The target is a DUF4232 domain-containing protein from Streptomycetaceae.

Target sequence: MDTAAGTTHFQLVFQNTGDSTCTLTGFPGVSFRGRDGAQIGNAADRDTDTAATPVTLIPNAHAAADAQAPSGRSGYSEAECRLKSVSFLGVFPPGSSDQIDAPWKTAECTSSAIHGLKVGPVHPIR

Starting binder sequence: QKKKPDIAMILILKNEGGQRRVYFYVRRGKKGIYRSPEFFADKDKSLEEVIKEAEEKIKKFLEEQ

The predicted pose of the binder on its target:
């Protein structure tokens, strides 16, 4: 991974695995988590350049959100960043209080002045 | 009280060498959320193809509960 100016782009795809139609609106919650589950740094800023609209999902349909994560210090000094080891990415589906923990084995900035994580609103797929 | 739908999550991220590293996460009723082992998708697959592969794995998992 290139750390010089790197930003890692990834997708969070949500599938309706139930047997009734549902609606997702807005932004997933996204944050880095330490081994003890504590949040590291700021939660993802919401990328509001795209308007959030309701996404209706019949069974097995998908909605996606585009997200990006910083690459280590991402050009910040160590003093500004204060790196800490991350154990997982904590994700809350839009409108959900259930956290899903995805493996994320890297170091990320802890400083509240640094807003490296970003997430867009959900949009339909197919 | 409004109930949330059953939602699986598919995480798709780049791996070394250009392959995509993929996970899925599925609620197991009252047992919490199952976390899949990672699997890899070739760099040449479209996002839609990767999602379809994950969907098939999720379907099999749910059928086996």
């Amino acid at each position: 991974m290139d750390t010089a100016a790197g930003t890692t782009h990834f997708q969070l795809v949500f599938q309706n695995t139930g047997d009734s139609t549902c609606t997702l609106t807005g932004f997933p919650g996204v944050s880095f988590r330490g081994r003890d589950g504590a949040q590291i740094g700021n939660a993802a800023d919401r990328d509001t350049d795209t308007a959030a609209t309701p996404v209706t999902l019949i069974p097995n349909a998908h909605a996606a959100a585009d997200a990006q994560a910083p690459s280590g210090r991402s050009g910040y000094s160590e003093a500004e960043c204060r790196l800490k080891s991350v154990s997982f990415l904590g994700v809350f589906p839009p409108g959900s209080s259930d956290q899903i923990d995805a493996p994320w084995k890297t170091a990320e900035c802890t400083s509240s002045a640094i807003h490296g994580l970003k997430v867009g609103p959900v949009h339909p797929i197919r | 009280q409004k109930k949330k739908p059953d939602i699986a999550m598919i995480l798709i991220l780049k791996n070394e060498g250009g392959q995509r590293r993929v996970y899925f996460y599925v609620r197991r009723g009252k047992k919490g959320i199952y976390r899949s082992p990672e699997f890899f998708a070739d760099k040449d697959k479209s996002l839609e193809e990767v999602i379809k592969e994950a969907e098939e794995k999720i379907k099999k998992f749910l059928e086996e509960q």

All structures and binding outcomes described here are computed, and none has been measured.

## Variant 1: M9K+L62N

Should M9K+L62N be made in the starting design, which serves as the template, predicted recognition of the target will deteriorate sharply. Met9, in the binder's first strand, lies against target Leu12, Phe14, Val91 and Ile100. Lys9 leaves this hydrophobic patch to hydrogen-bond with target Gln15, while Asn62, in the binder's helix, gives up the leucine's contact with target Thr17. The binder moves, breaking its backbone hydrogen bonds to target Val13 and Gln15. A charge probably suits the patch poorly, although the swaps are not separated here. The template is unchanged.

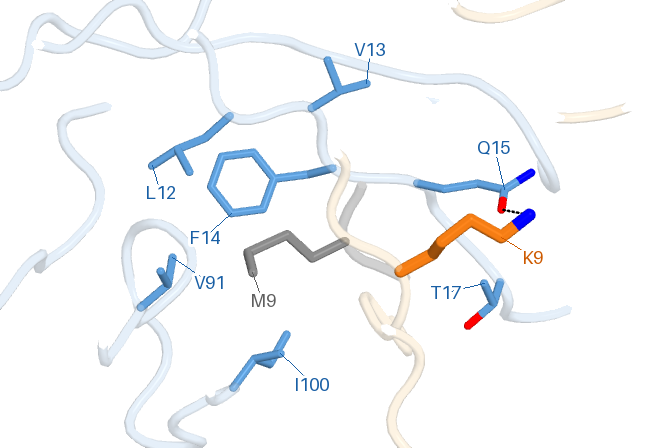
M9K near target Leu12, Phe14, Gln15, Val91 and Ile100, with the old side chain gray, the new one orange and target residues blue. Here and below, any dashes link polar atoms that lie close in one sampled model; the text counts only contacts that most of the models share.

## Variant 2: I12Y+L47H

I12Y+L47H strongly disfavors predicted binding to the target. In the template, the backbone of binder Ile12 pairs with target Gln11, and Leu47 in the helix rests against the same residue. The variant yields no reliable placement of the binder, so its contacts cannot explain the loss. Neither swap is kept.

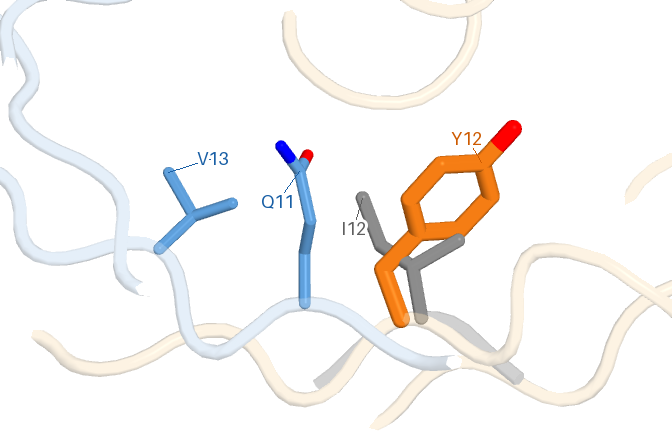
I12Y with target Gln11 and Val13.

## Variant 3: A8F+M9R

For A8F+M9R, the computed verdict is a loss. Phe8 only grazes target Gln15 and Thr17, and Arg9 abandons the hydrophobic patch for those same residues. The backbone bond to target Gln15 passes from binder position 8 to 9, and that to Val13 from 10 to 11. The strand thus appears to slip by one residue, plausibly because arginine cannot anchor it as methionine does. The template stays.

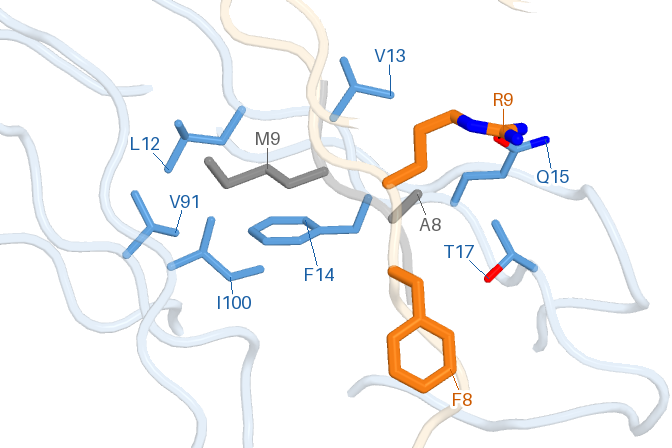
A8F+M9R with target Leu12, Phe14, Gln15, Thr17, Val91 and Ile100.

## Variant 4: M9N

Should M9N be made, recognition is expected to deteriorate. Asn9 also trades the hydrophobic patch for target Gln15 and Thr17, and binder Ala8 and Ile10 lose their backbone pairing as the pose changes. Because this swap is uncharged and made alone, it suggests that losing the nonpolar side chain is enough to displace the strand. Met9 is retained.

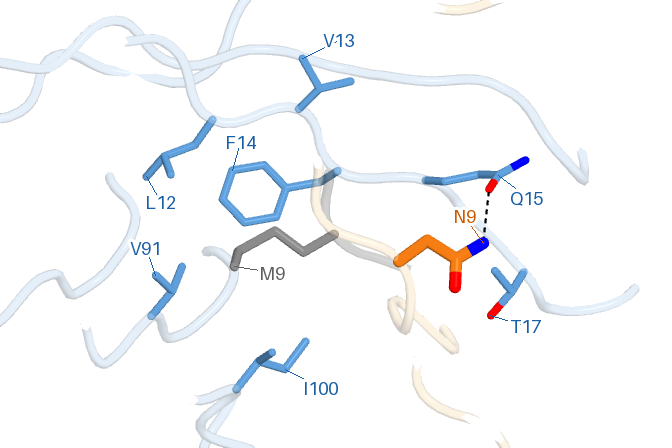
M9N with target Leu12, Phe14, Gln15, Thr17, Val91 and Ile100.

## Variant 5: I10A

I10A, in the binder's first strand, strongly disfavors modelled binding. Ala10 keeps the backbone hydrogen bond to target Val13 but no longer packs against it, and binder Leu62 loses target Thr17. Backbone pairing alone seems insufficient here. Isoleucine supplies nonpolar surface and favors a strand conformation, and alanine offers less of both. Ile10 remains.

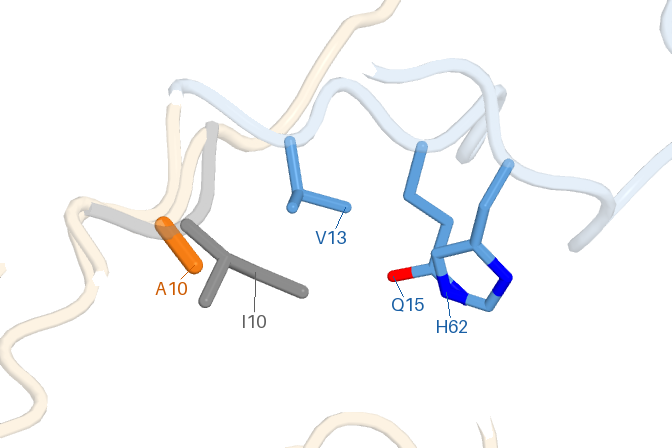
I10A with target Val13, Gln15 and His62.

## Variant 6: R35Y

R35Y returns a predicted loss. Arg35, in the binder's third strand, makes only glancing contact with target Asp101 and Pro103, and Tyr35 finds no consistent partner. Elsewhere, binder Leu62 loses target Thr17, while new contacts form with target His9, Asp98 and Trp104. A positive charge near target Asp101 may be useful, but the contacts do not settle the cause. The swap is dropped.

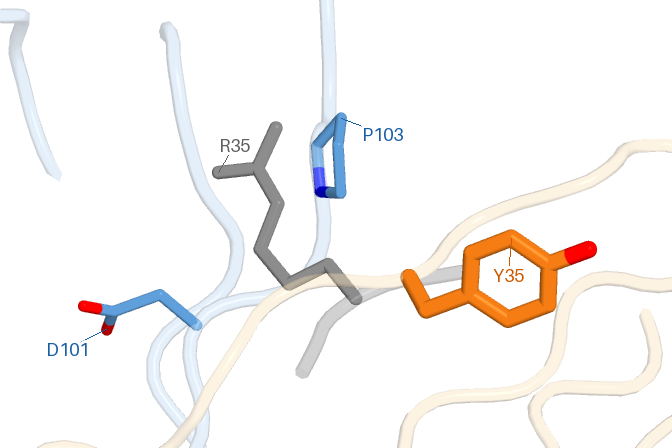
R35Y with target Asp101 and Pro103.

## Variant 7: I12K+L47V

With I12K+L47V, predicted recognition deteriorates greatly. The swaps put a charge in the binder's pairing strand and shorten the helix side chain that meets target Gln11. No dependable pose emerges, so neither the cause nor each swap's share can be identified. The template is kept.

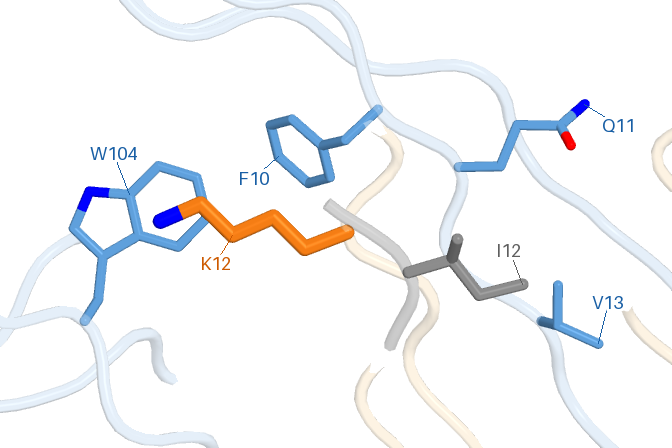
I12K with target Phe10, Gln11, Val13 and Trp104.

## Variant 8: L47I

L47I, in the binder's helix, disfavors predicted binding. Ile47 touches target Gln11 just as leucine does, so the contacts leave the result unexplained. Branching closer to the backbone may fit this helical site less well. Leu47 stays.

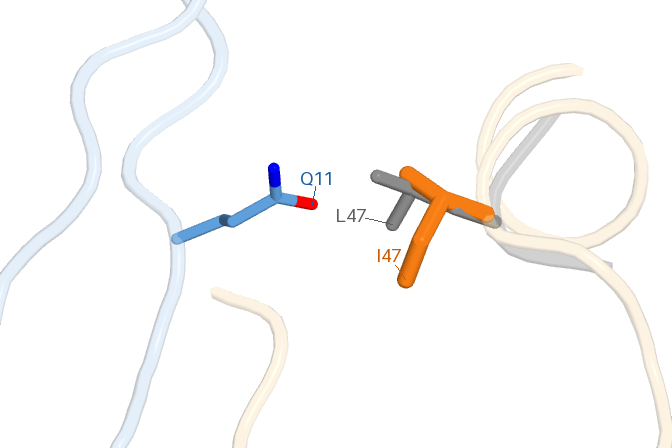
L47I with target Gln11.

## Variant 9: L47Y

The computed verdict on L47Y is a loss. Tyr47 preserves the contact with target Gln11. At the far end of the interface, binder Asp6 gains a backbone bond to target Gly18 and binder Pro5 loses target Cys22, neither of which clearly explains the outcome. Together with variant 8, this suggests a preference for leucine's particular shape. The template is unchanged.

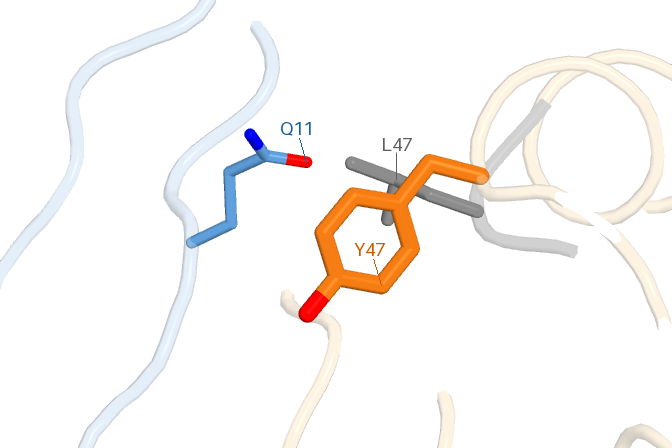
L47Y with target Gln11.

## Variant 10: L62H

Should L62H be made, modelled recognition will deteriorate. Binder Leu62 leans on target Thr17, whereas the histidine, like the asparagine in variant 1, has no lasting contact. Binder Glu55 gains a hydrogen bond to target Gln15, apparently without compensating. A nonpolar side chain may better complement the threonine's methyl group, and the leucine is retained.

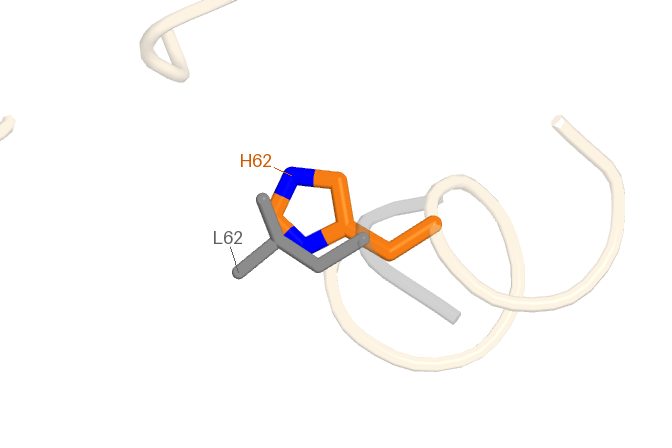
L62H, with the old binder laid onto the new pose and no target residue close enough to be drawn.

## Variant 11: K4L

K4L, in the binder's N-terminal loop, favors predicted binding. Lys4 has no stable partner, while Leu4 settles against Ser96 in a target loop. Replacing a flexible, charged side chain with a nonpolar one probably adds buried surface at the edge of the interface. This variant becomes the template.

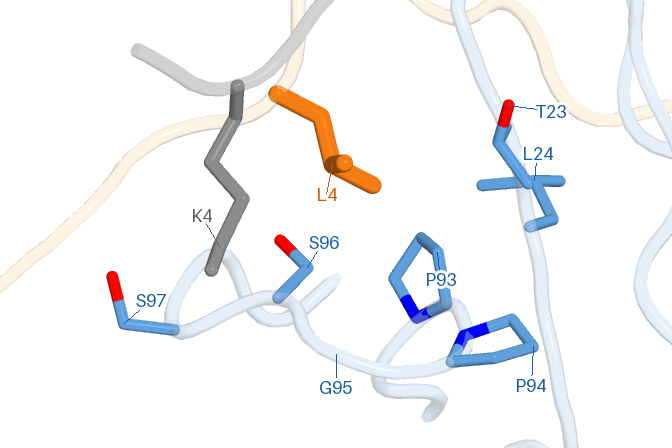
K4L with target Leu24, Pro93, Gly95 and Ser96.

## Variant 12: Y25L

Y25L registers a large predicted loss. Tyr25, in the binder's second strand, spans target Ile100, Ala102 and Pro103, but Leu25 reaches only Ala102. The salt bridge from binder Arg27 to target Asp98 disappears, as does the contact of binder Leu62 with target Thr17, although hydrogen bonds form to target Gly18 and His62. In this template, the smaller side chain seems to leave the nonpolar surface poorly covered. The swap is not adopted.

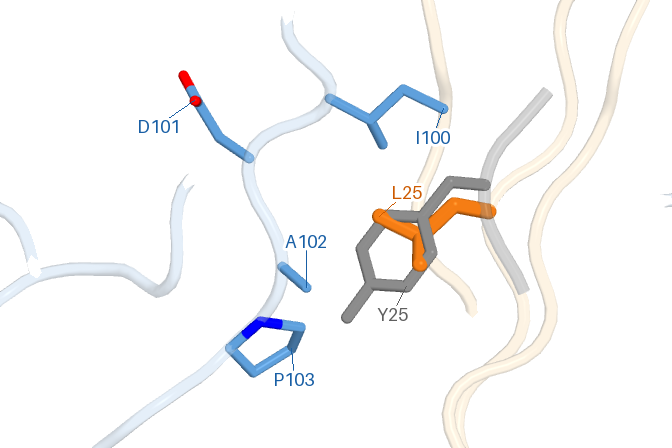
Y25L with target Ile100, Asp101, Ala102 and Pro103.

## Variant 13: D6Y

Should D6Y be made, predicted recognition will fall steeply. Tyr6, in the loop before the binder's first strand, maintains the hydrogen bonds to target Thr17 but loses the aspartate's contact with Gly18. Binder Leu62 also parts from Thr17, while binder Glu55 gains bonds to target Gln15 and His62. The ring may fit poorly against this target loop, or the negative charge may be missed. Asp6 stays.

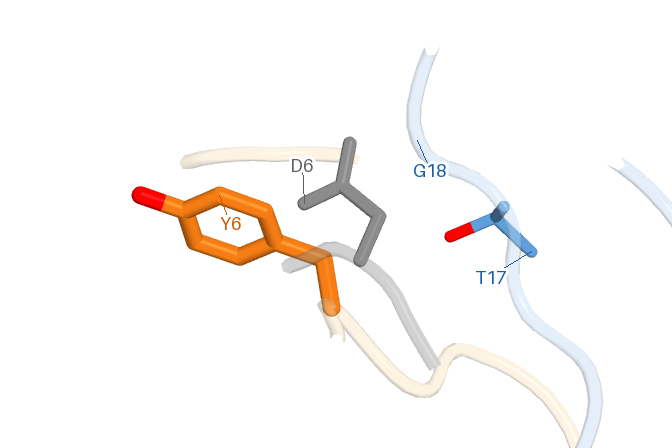
D6Y with target Thr17 and Gly18.

## Variant 14: L13Q+K14P

L13Q+K14P, in the loop after the binder's first strand, favors modelled binding. Leu13 contacts target Phe10 and Trp104, and Gln13 keeps only Trp104. Lys14 merely brushes target His9, whereas Pro14 sits against Thr8. Proline may stiffen the loop in a suitable shape, and glutamine may suit a partly exposed site, but neither swap can be credited alone. Both join K4L in the template.

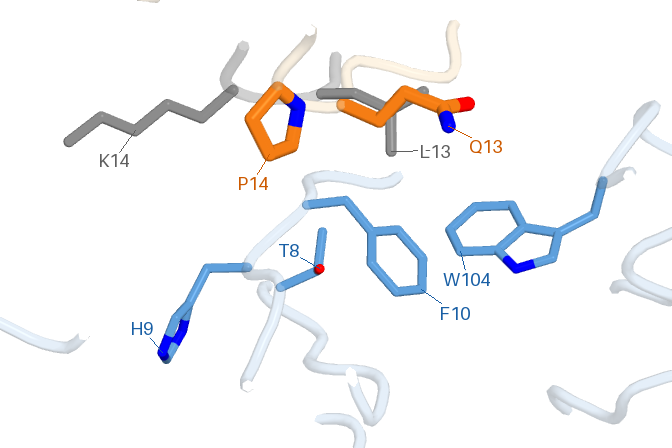
L13Q+K14P with target Thr8, His9, Phe10 and Trp104.

## Variant 15: D6N+A8H

For D6N+A8H, the prediction is a large loss. Binder Asn6 preserves the aspartate's contacts, and His8 preserves the backbone bond to target Gln15. Both now press against target Thr17, which binder Leu62 no longer touches, and binder Glu55 again bonds to target Gln15 and His62. Crowding near Thr17 or removal of the aspartate's charge could be responsible. Neither swap is carried forward.

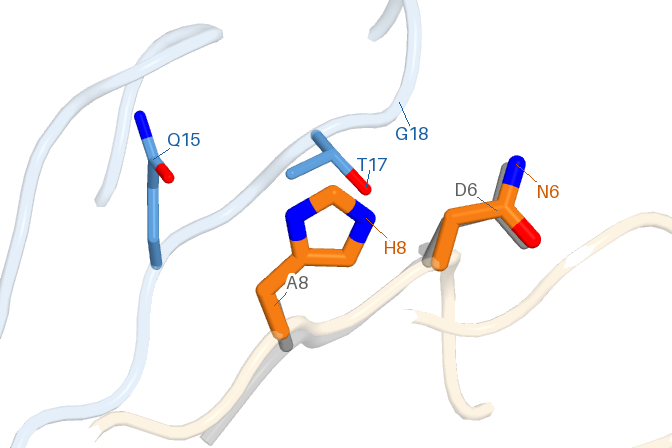
D6N+A8H with target Gln15, Thr17 and Gly18.

## Variant 16: Y25L

Should Y25L be made in the template that now carries L13Q+K14P, predicted recognition will improve. Leu25 gives up the tyrosine's contact with target Pro103 but this time holds Ile100 as well as Ala102. Binder Leu11 gains target Ala102 and Trp104, and binder Ile12 adds packing against target Gln11. The remodelled loop may let the first strand settle into space freed by the tyrosine, which would account for the contrast with variant 12. Y25L enters the template.

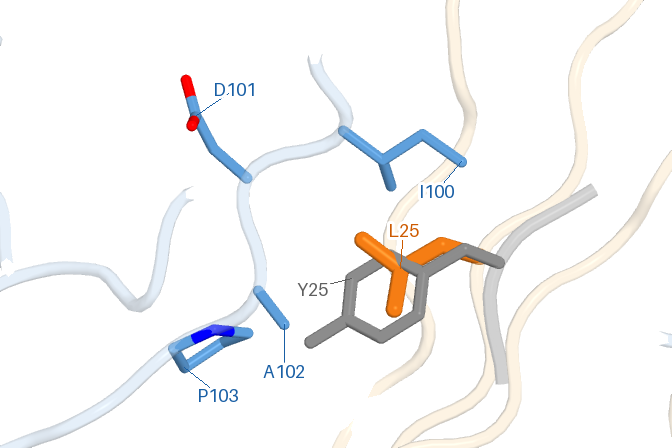
Y25L with target Ile100, Asp101, Ala102 and Pro103.

## Variant 17: P5E+I10L

P5E+I10L strongly disfavors predicted binding. Neither proline nor glutamate at binder loop position 5 engages the target consistently, and Leu10 keeps the isoleucine's contacts with target Val13. Farther along, binder Met9 gains target Leu12, but Ile12 loses its packing on target Gln11, Gln13 its hydrogen bond to the target Pro103 backbone, and Pro14 its contact with target His9. Leucine's weaker strand preference or a floppier loop might loosen the fit, but the swaps are not separated. The template stands.

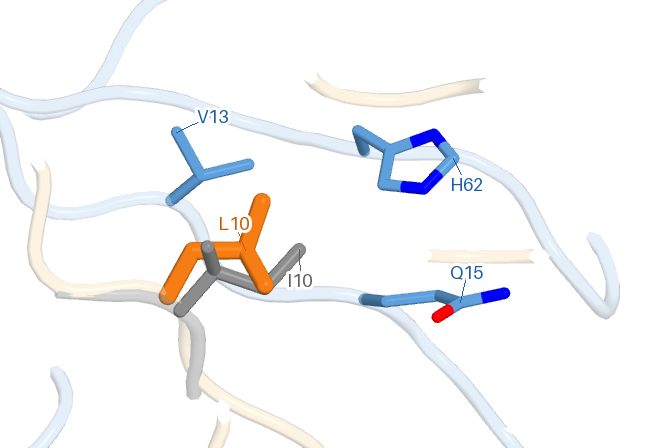
I10L with target Val13, Gln15 and His62.

## Final design and target preferences

The best design is variant 16, carrying K4L+L13Q+K14P+Y25L. It is predicted to bind far better than the starting design, with a confidently modelled interface.

Final binder sequence: QKKLPDIAMILIQPNEGGQRRVYFLVRRGKKGIYRSPEFFADKDKSLEEVIKEAEEKIKKFLEEQ

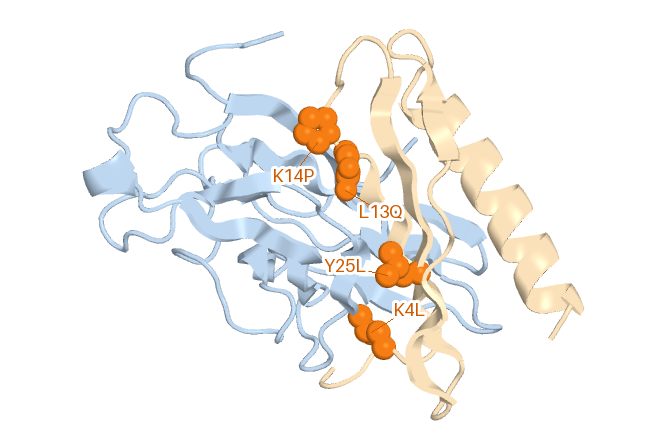
The whole final complex, with the target pale blue, the binder pale orange and side chains that differ from the start shown as orange spheres.

The predictions favor a binder that pairs a strand with the target's, joining the backbones of binder Ala8, Ile10 and Ile12 to target Gln15, Val13 and Gln11. Nonpolar side chains appear to hold this register: Met9 against target Phe14, Val91 and Ile100, Ile10 against Val13, and Leu11 against Phe10, Leu89, Ala102 and Trp104. The binder's helix supports it with Leu47 on target Gln11, Ile51 on Val13, His62 and Ile125, and Leu62 on Thr17.

At one end of the strand, the models favor binder Asp6 beside target Thr17 and Gly18, and a nonpolar Leu4, which finally rests on target Leu24. At the other, they favor binder Gln13 and Pro14 together, around target Trp104. With that pair present, leucine is preferred at binder position 25, over target Ile100 and Ala102; without it, tyrosine is.

The predictions argue against polar or charged residues at binder positions 9 and 62, alanine at 10, tyrosine at 6 or 35, and isoleucine or tyrosine at 47. Bulky residues at 8 and replacements at 12 also fare poorly, although they appear only alongside other swaps.